Researcher: The target is a DUF721 domain-containing protein from a Gracilibacteria bacterium: MKKLSIQDFNTNFRSNRDIETALAWNALKKYLEENNQSRVFASVKSIKVGEKNITISTKKSIINQELTMMKEGLIRSFEAAIKPLRDFKCEKIYFN

The starting antibody Fv, numbered sequentially along each chain, is: VH: DVQLQESGPSLVKPSQTLSLTCSVTGDSIEYFIWSWIRKFPGNRLEYMGYVFSGGRTNYNPSLKSRISITRDTSKNQYYLDLNSVTTEDTATYYCANNIWEYWGQGTLVTVSA VL: DIVLTQSPATLSVTPGNSVSLSCRASQSVKDAVHWYQQKSHESPRLLIKFASELESGIPSRFSGSGSGTDFTLSINSVETEDFGMYFCQQFQGSPLTFGGGTKLEIK

Modelled complex:
């Protein structure tokens, strides 16, 4: 394994987070479609994947409440979606 | 139901800027990852870069001083600019969506004097 | 860069026989590997996601296996429409990279 420079590490870290975020978006879309909640997906503005958490921003408290009710299913979907890249344990989802 | 289509010139002279457009239907480019990939003669594929939600980009380091990927969410289009091209940039250029499930049909760009 | 080495470069097979195509990564990419088919004058077609997950609409004679550094695409009972180029791609490390391809041709 070749040694990574600080510059290479920062580029690789950012790329991994972008790909993980794209996987999370896809997982959220599929989960909501399977549960007949496609209108909820349309209100999602951003998803941020952290080390042990995910932040979903809709800026709408009613939609955030609906997502919160699905939290356990969402956690499992996000963990499965990111697992090919790393063993992601989603300890908490933040809704903004 | 997602479709991507590349458009732009098929012939570019050395030292000029190669500019391509990817037009997307069936999904919004505001979210996810939207990529450019090229295939050289001899069937070698090279990842060039992407634009991501919020307009953030990621570029192959081999191209970092020459490449720019931008987007216009109101037109649902994203763009490739490759500066200072040489004949070694002759390739078929593809756009591709999130997780690289859908690809455009590709456009051959020849760099020749 | 993470190098993906595909072998063999060319594989000649009689329709009805089964084949396996190899993709080896220069460092671990976990399961962040996709497999594509590309026929002449066509765009790449996603076959296998995440090393082993069959893409919707892809015939079940295709399968993927492996993790880490060694990956295999298997085609059980090759059909005439399966001939063409096959590429693996990794997205664990930046930049994203593709293998050099395996050409599957009729024997």
């Amino acid at each position: 394994m070749k040694k990574l420079s600080i510059q290479d590490f920062n580029t690789n870290f950012r790329s991994n987070r972008d790909i993980e975020t794209a996987l999370a978006w896809n997982a959220l879309k599929k989960y909501l479609e399977e549960n007949n909640q496609s209108r909820v997906f349309a209100s999602v503005k951003s998803i941020k994947v952290g080390e042990k958490n995910i932040t979903i921003s809709t800026k709408k408290s009613i939609i955030n409440q609906e997502l919160t009710m699905m939290k356990e299913g969402l956690i499992r979907s996000f963990e499965a979606a990111i697992k090919p890249l790393r063993d992601f344990k989603c300890e908490k989802i933040y809704f903004n | 139901d997602v479709q991507l289509q590349e458009s732009g010139p098929s012939l570019v002279k050395p030292s000029q800027t190669l500019s391509l457009t990817c037009s997307v239907t069936g999904d919004s480019i505001e979210y996810f990852i939207w990529s450019w990939i090229r295939k050289f003669p001899g069937n070698r594929l090279e990842y060039m870069g992407y634009v991501f939600s919020g307009g953030r980009t990621n570029y192959n380091p081999s191209l970092k001083s020459r490449i720019s990927i931008t987007r216009d969410t109101s037109k649902n289009q994203y763009y490739l600019d490759l500066n200072s091209v040489t004949t070694e940039d002759t390739a078929t250029y593809y756009c591709a969506n999130n997780i690289w499930e859908y690809w455009g049909q590709g456009t051959l760009v020849t760099v020749s004097a | 860069d993470i190098v993906l080495t595909q072998s063999p470069a060319t594989l000649s097979v009689t329709p009805g026989n089964s084949v396996s195509l190899s993709c080896r990564a220069s460092q671990s990419v976990k399961d962040a590997v996709h497999w594509y088919q590309q026929k002449s004058h066509e765009s790449p077609r996603l076959l296998i996601k995440f090393a082993s997950e069959l893409e919707s609409g892809i015939p079940s004679r295709f399968s993927g296996s492996g993790s880490g550094t060694d990956f295999t695409l298997s085609i059980n009972s090759v059909e005439t429409e399966d001939f063409g180029m096959y590429f693996c791609q990794q997205f664990q490390g930046s930049p994203l990279t593709f293998g050099g391809g395996t050409k599957l041709e009729i024997k």

Everything said here about structures and binding comes from computational prediction, not measurement.

What does heavy-chain F32L/Y50R do?

Modeller: It is predicted to impair binding severely. In CDR-H1, F32 lay against target W25, while Y50 in CDR-H2 hydrogen-bonded to target D18. The changed antibody cannot be placed reliably, so the new contacts are unknown.

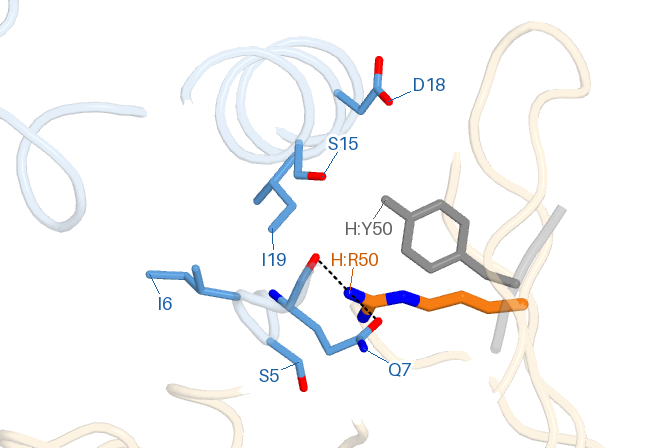
Heavy-chain Y50R near target S15, D18 and I19, with the old side chain gray, the new orange and target residues blue. Throughout, dashed lines are the polar contacts of just the one model drawn; the text goes by what most predictions agree on, which may be fewer bonds.

Researcher: What about heavy-chain Y31E with light-chain F50L?

Modeller: That comes out far behind in the prediction. E31 only grazes target W25 and K45, which the tyrosine covered, and L50 in CDR-L2 keeps target P84 but loses L23. The salt bridge from heavy-chain D27 to target K29 also goes.

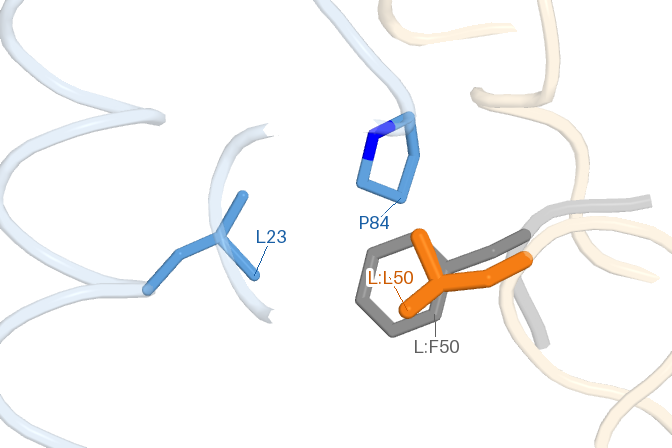
Light-chain F50L with target L23 and P84.

Researcher: And heavy-chain Y50F with light-chain V29P/F50R?

Modeller: This is expected to reduce affinity sharply. Without its hydroxyl, heavy-chain position 50 lets go of target D18. Light-chain R50 loses target L23, plausibly because a charge suits that nonpolar patch poorly. P29, like the valine, merely brushes target P84.

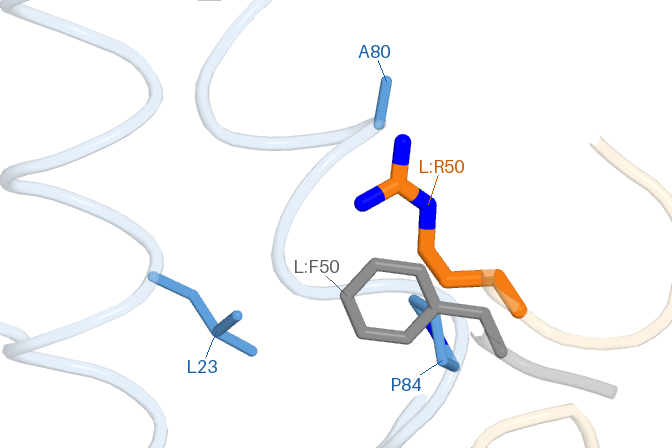
Light-chain F50R with target L23, A80 and P84.

Researcher: How does heavy-chain Y31H/S53H with light-chain D31Q fare?

Modeller: It is predicted to improve binding and becomes the template, the design that subsequent changes build on. H31 keeps target W25, trades K45 for F41 and hydrogen-bonds to the V44 backbone. Where serine made no lasting contact, H53 hydrogen-bonds to target W25 and meets S46. Histidine offers both a flat ring and polar nitrogens, which may suit this mixed surface. Light-chain Q31 preserves the backbone bond to target P84.

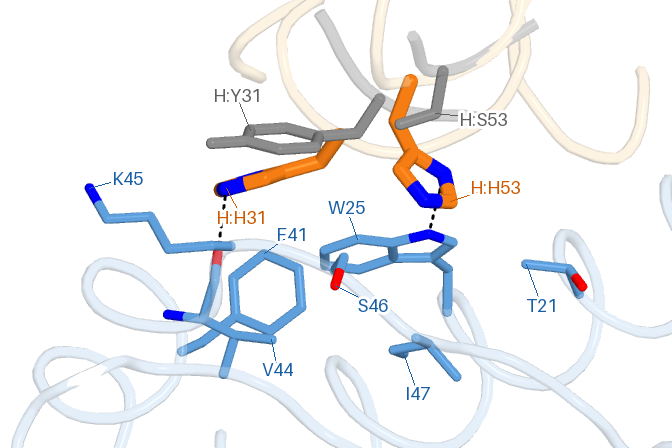
Heavy-chain Y31H/S53H with target W25, F41, V44 and S46.

Researcher: What follows from heavy-chain I99L with light-chain Q92F?

Modeller: The pair is expected to enhance affinity and is carried forward. L99 in CDR-H3 adds target L23 to its N26 contact. In CDR-L3, F92 gives up glutamine's hydrogen bond to the target L85 backbone, but lies against R14, S15 and L85 and bonds backbone to backbone with N16. Light-chain Q27 also engages target N12, so a wider hold on that loop may contribute.

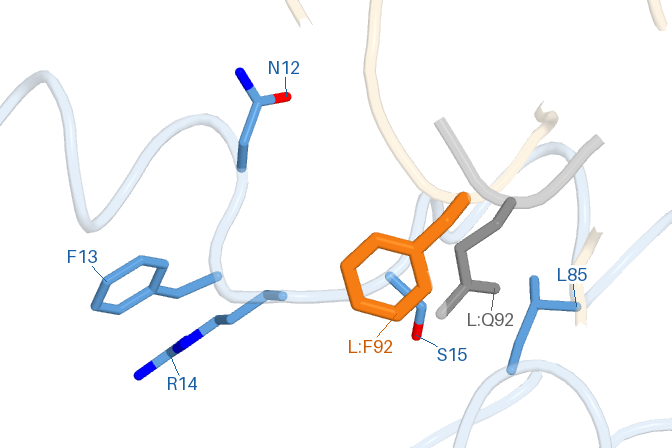
Light-chain Q92F with target R14, S15 and L85.

Researcher: And heavy-chain F52L/W100F with light-chain A32G?

Modeller: It comes out ahead in the prediction and is the new template. All three side chains shrink: L52 largely withdraws from target D18, T21 and A22, F100 leaves I19, and G32 hardly reaches L85. Those losses don't explain the gain, though less bulk may let heavy-chain H31 settle, as it now meets target F41, A42 and the V44 backbone.

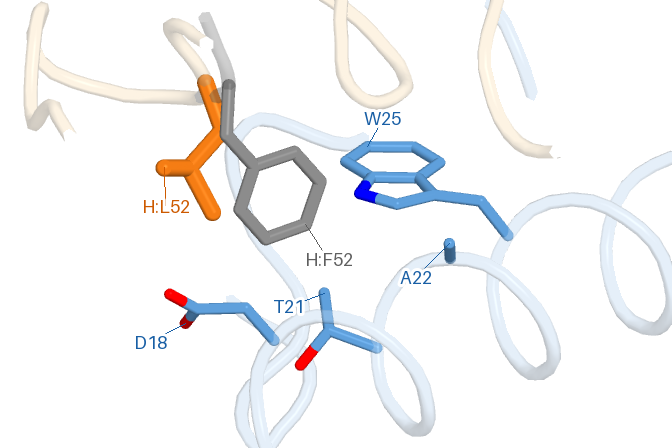
Heavy-chain F52L with target D18, T21 and A22.

Researcher: What happens with heavy-chain F32H/I33L and light-chain F92Y?

Modeller: Binding is predicted to be greatly impaired. In this template, heavy-chain F32 spans target W25, K29 and F41. Histidine retains only W25 of these, despite a new hydrogen bond to N26. L33 loses target D18, and Y92 loses target F13.

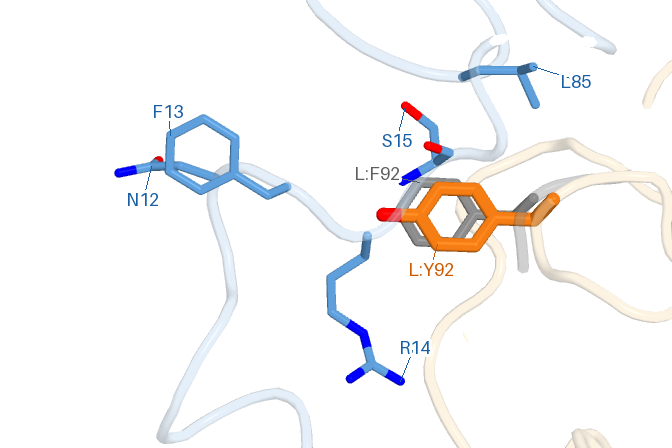
Light-chain F92Y with target F13, R14, S15 and L85.

Researcher: How about heavy-chain F32K with light-chain L96F?

Modeller: A large reduction in affinity is expected. K32 finds no stable contact, perhaps repelled by target K29, whose salt bridge to heavy-chain D27 disappears. F96 in CDR-L3 adds target N16 to I19, evidently without compensating.

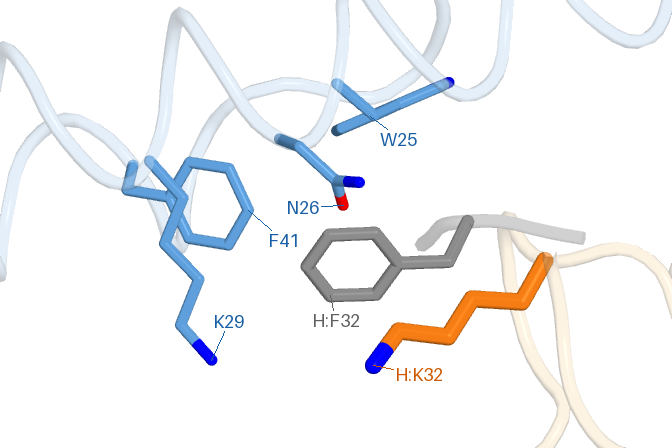
Heavy-chain F32K with target W25, K29 and F41.

Researcher: What of heavy-chain H31W with light-chain F50V/G93Y?

Modeller: They fall far behind in the prediction. The antibody shifts, and the bulky W31 lies against target W25, K45 and S46, without histidine's bond to the V44 backbone. The short V50 keeps target P84 but loses L23 and L85, while Y93 meets target N12.

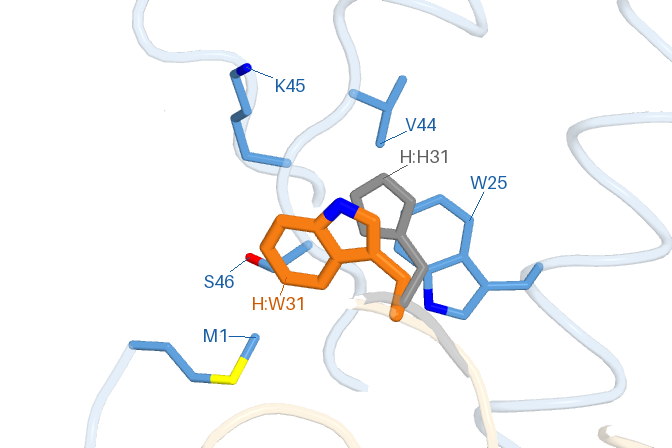
Heavy-chain H31W, the old binder overlaid on the new pose, with target W25, V44, K45 and S46.

Researcher: And heavy-chain F32H with light-chain E55M/F91L?

Modeller: This step is predicted to impair binding. H32 holds target W25 but not K29 or F41, and neighbouring H31 loses target F41 and A42. L91 preserves the contact with target I19 and position 55 stays uninvolved, so the histidine is the likeliest cause.

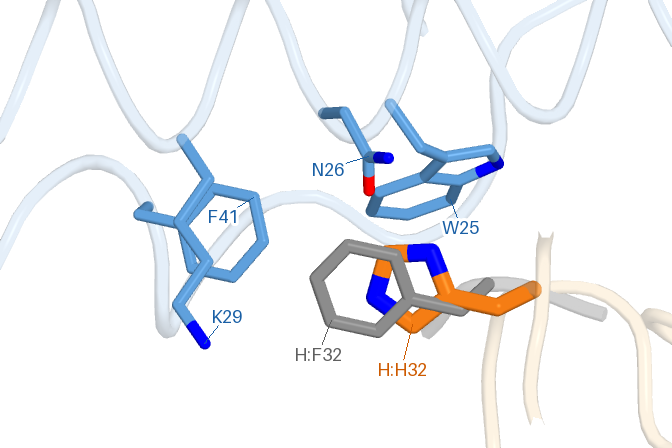
Heavy-chain F32H with target W25, K29 and F41.

Researcher: What does heavy-chain H31L/F32I with light-chain K30V give?

Modeller: Affinity is expected to be much reduced. With both CDR-H1 rings gone, the antibody sits differently. L31 only skims target K29, I32 meets A22, W25 and N26, and neither reaches F41. Light-chain position 30 moves from target L85 to L4 and D8.

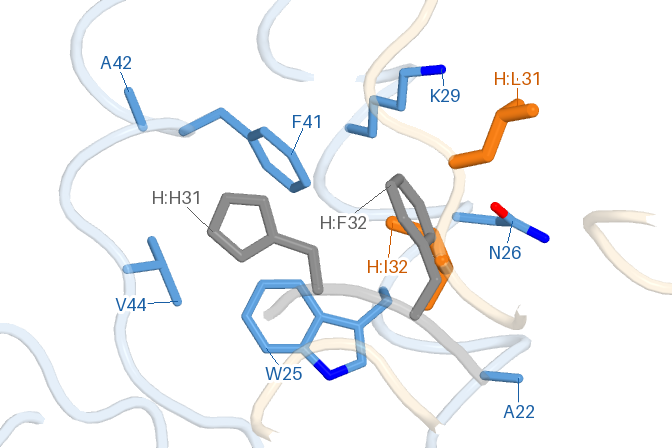
Heavy-chain H31L/F32I with target A22, W25, K29 and F41.

Researcher: Where does heavy-chain L99K with light-chain S94E land?

Modeller: Far behind in the prediction. K99 leaves the nonpolar target A22 and L23 for N26. E94 loses serine's backbone hydrogen bond to target N12 and sits near D18, acid beside acid. Either charge could account for the accompanying shift in pose.

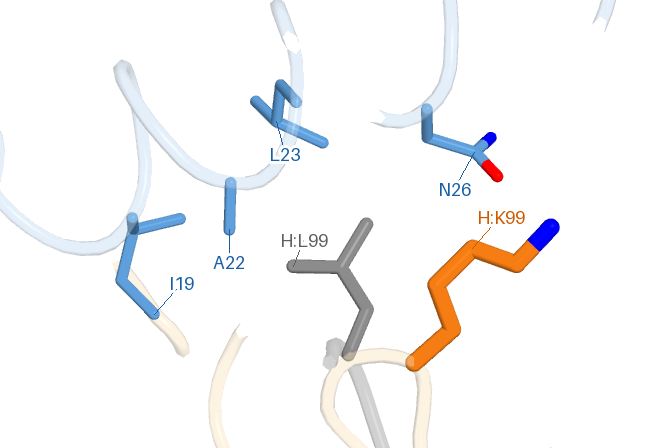
Heavy-chain L99K with target A22, L23 and N26.

Researcher: And heavy-chain Y50F with light-chain L96F?

Modeller: The combination is predicted to impair binding heavily. Heavy-chain F50 still touches target D18 but cannot hydrogen-bond to it. F96 again adds target N16, while light-chain I2 and S94 lose N12, suggesting the larger ring disturbs the fit along that loop.

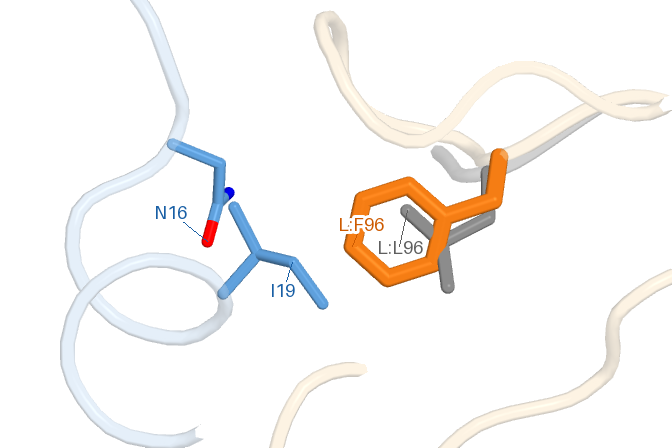
Light-chain L96F with target N16 and I19.

Researcher: What about heavy-chain F32Y with light-chain G32D/G93T?

Modeller: That is expected to reduce affinity greatly. Y32 keeps target W25 and F41 but loses K29. Replacing the glycines brings a salt bridge from D32 to target R14 and a hydrogen bond from T93 to the target T11 backbone. However, light-chain I2 and Q27 lose target N12, so the new bonds may come at the expense of the existing fit.

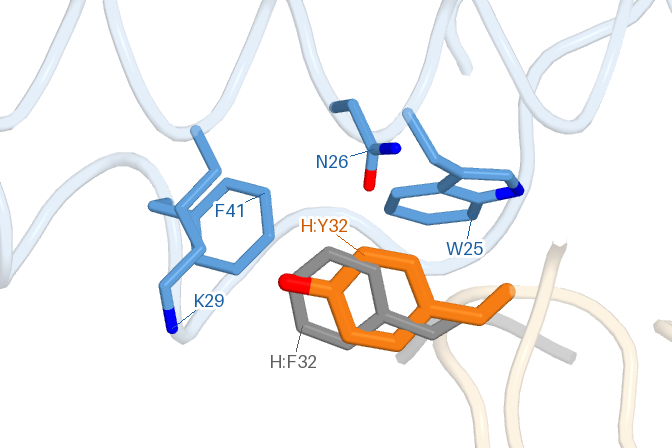
Heavy-chain F32Y with target W25, K29 and F41.

Researcher: How does heavy-chain F32H with light-chain Q31R compare?

Modeller: It trails the template by a wide margin in the prediction. R31 keeps glutamine's contacts with target P84. H32 again exchanges target K29 and F41 for N26, and heavy-chain H31 loses its bond to target V44, which points toward CDR-H1.

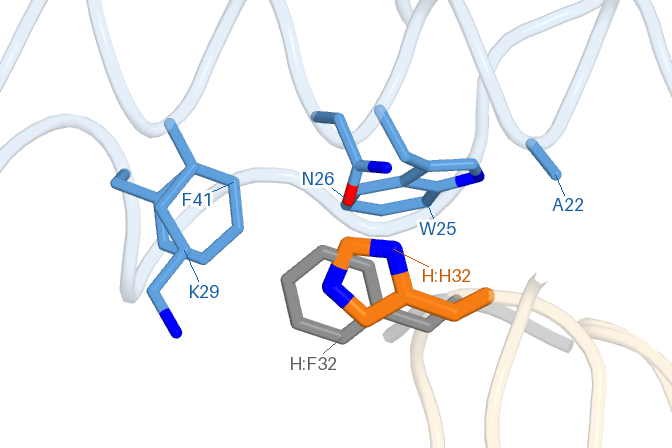
Heavy-chain F32H with target W25, N26, K29 and F41.

Researcher: And heavy-chain F32E/L99W with light-chain S94Q?

Modeller: A severe impairment of binding is predicted. E32 abandons target W25 and F41 and scarcely reaches K29, despite the opposite charges. W99 keeps leucine's contacts with target A22 and L23, while Q94 loses the bond to target N12.

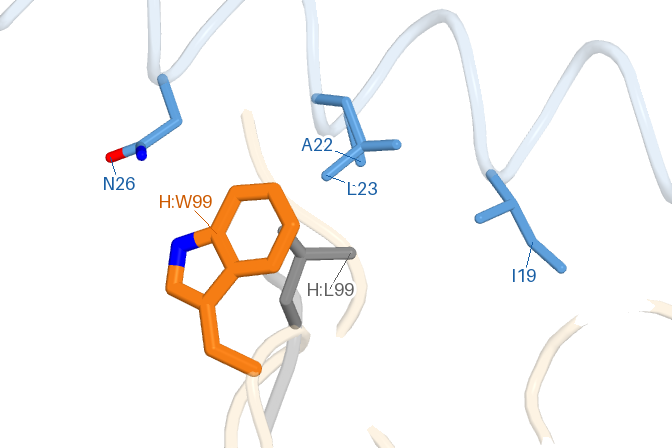
Heavy-chain L99W with target A22 and L23.

Researcher: Which design is best overall?

Modeller: The one with heavy-chain Y31H/F52L/S53H/I99L/W100F and light-chain D31Q/A32G/Q92F. It has a confidently modelled interface and comes out far ahead of the start in the prediction: VH: DVQLQESGPSLVKPSQTLSLTCSVTGDSIEHFIWSWIRKFPGNRLEYMGYVLHGGRTNYNPSLKSRISITRDTSKNQYYLDLNSVTTEDTATYYCANNLFEYWGQGTLVTVSA VL: DIVLTQSPATLSVTPGNSVSLSCRASQSVKQGVHWYQQKSHESPRLLIKFASELESGIPSRFSGSGSGTDFTLSINSVETEDFGMYFCQQFFGSPLTFGGGTKLEIK

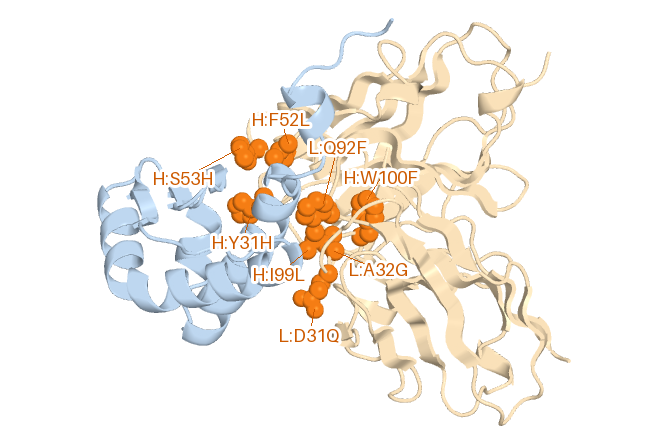
The final complex, target pale blue and binder pale orange, with side chains that differ from the start as orange spheres.

Researcher: What does this target want from a binder?

Modeller: Changes always came in groups, so individual preferences are inferences. On the heavy chain, the predictions favor histidine at 31 and phenylalanine at 32 against target W25 and F41, with H53 near target S46. They favor D27 opposite target K29, Y50 and R56 bonding to target D18, and leucine at 99 against target A22 and L23.

On the light chain, they favor phenylalanine at 50 across target L23, P84 and L85, and at 92 along the target's F13 to N16 loop. Nonpolar side chains at 91 and 96 cover target I19, while Q27 and a small S94 hold target N12.

They disfavor replacing heavy-chain F32 or light-chain F50, removing the heavy-chain Y50 hydroxyl, and putting charge against nonpolar patches or an acid beside target D18. New hydrogen bonds or salt bridges do not appear worth having when established contacts are lost with them.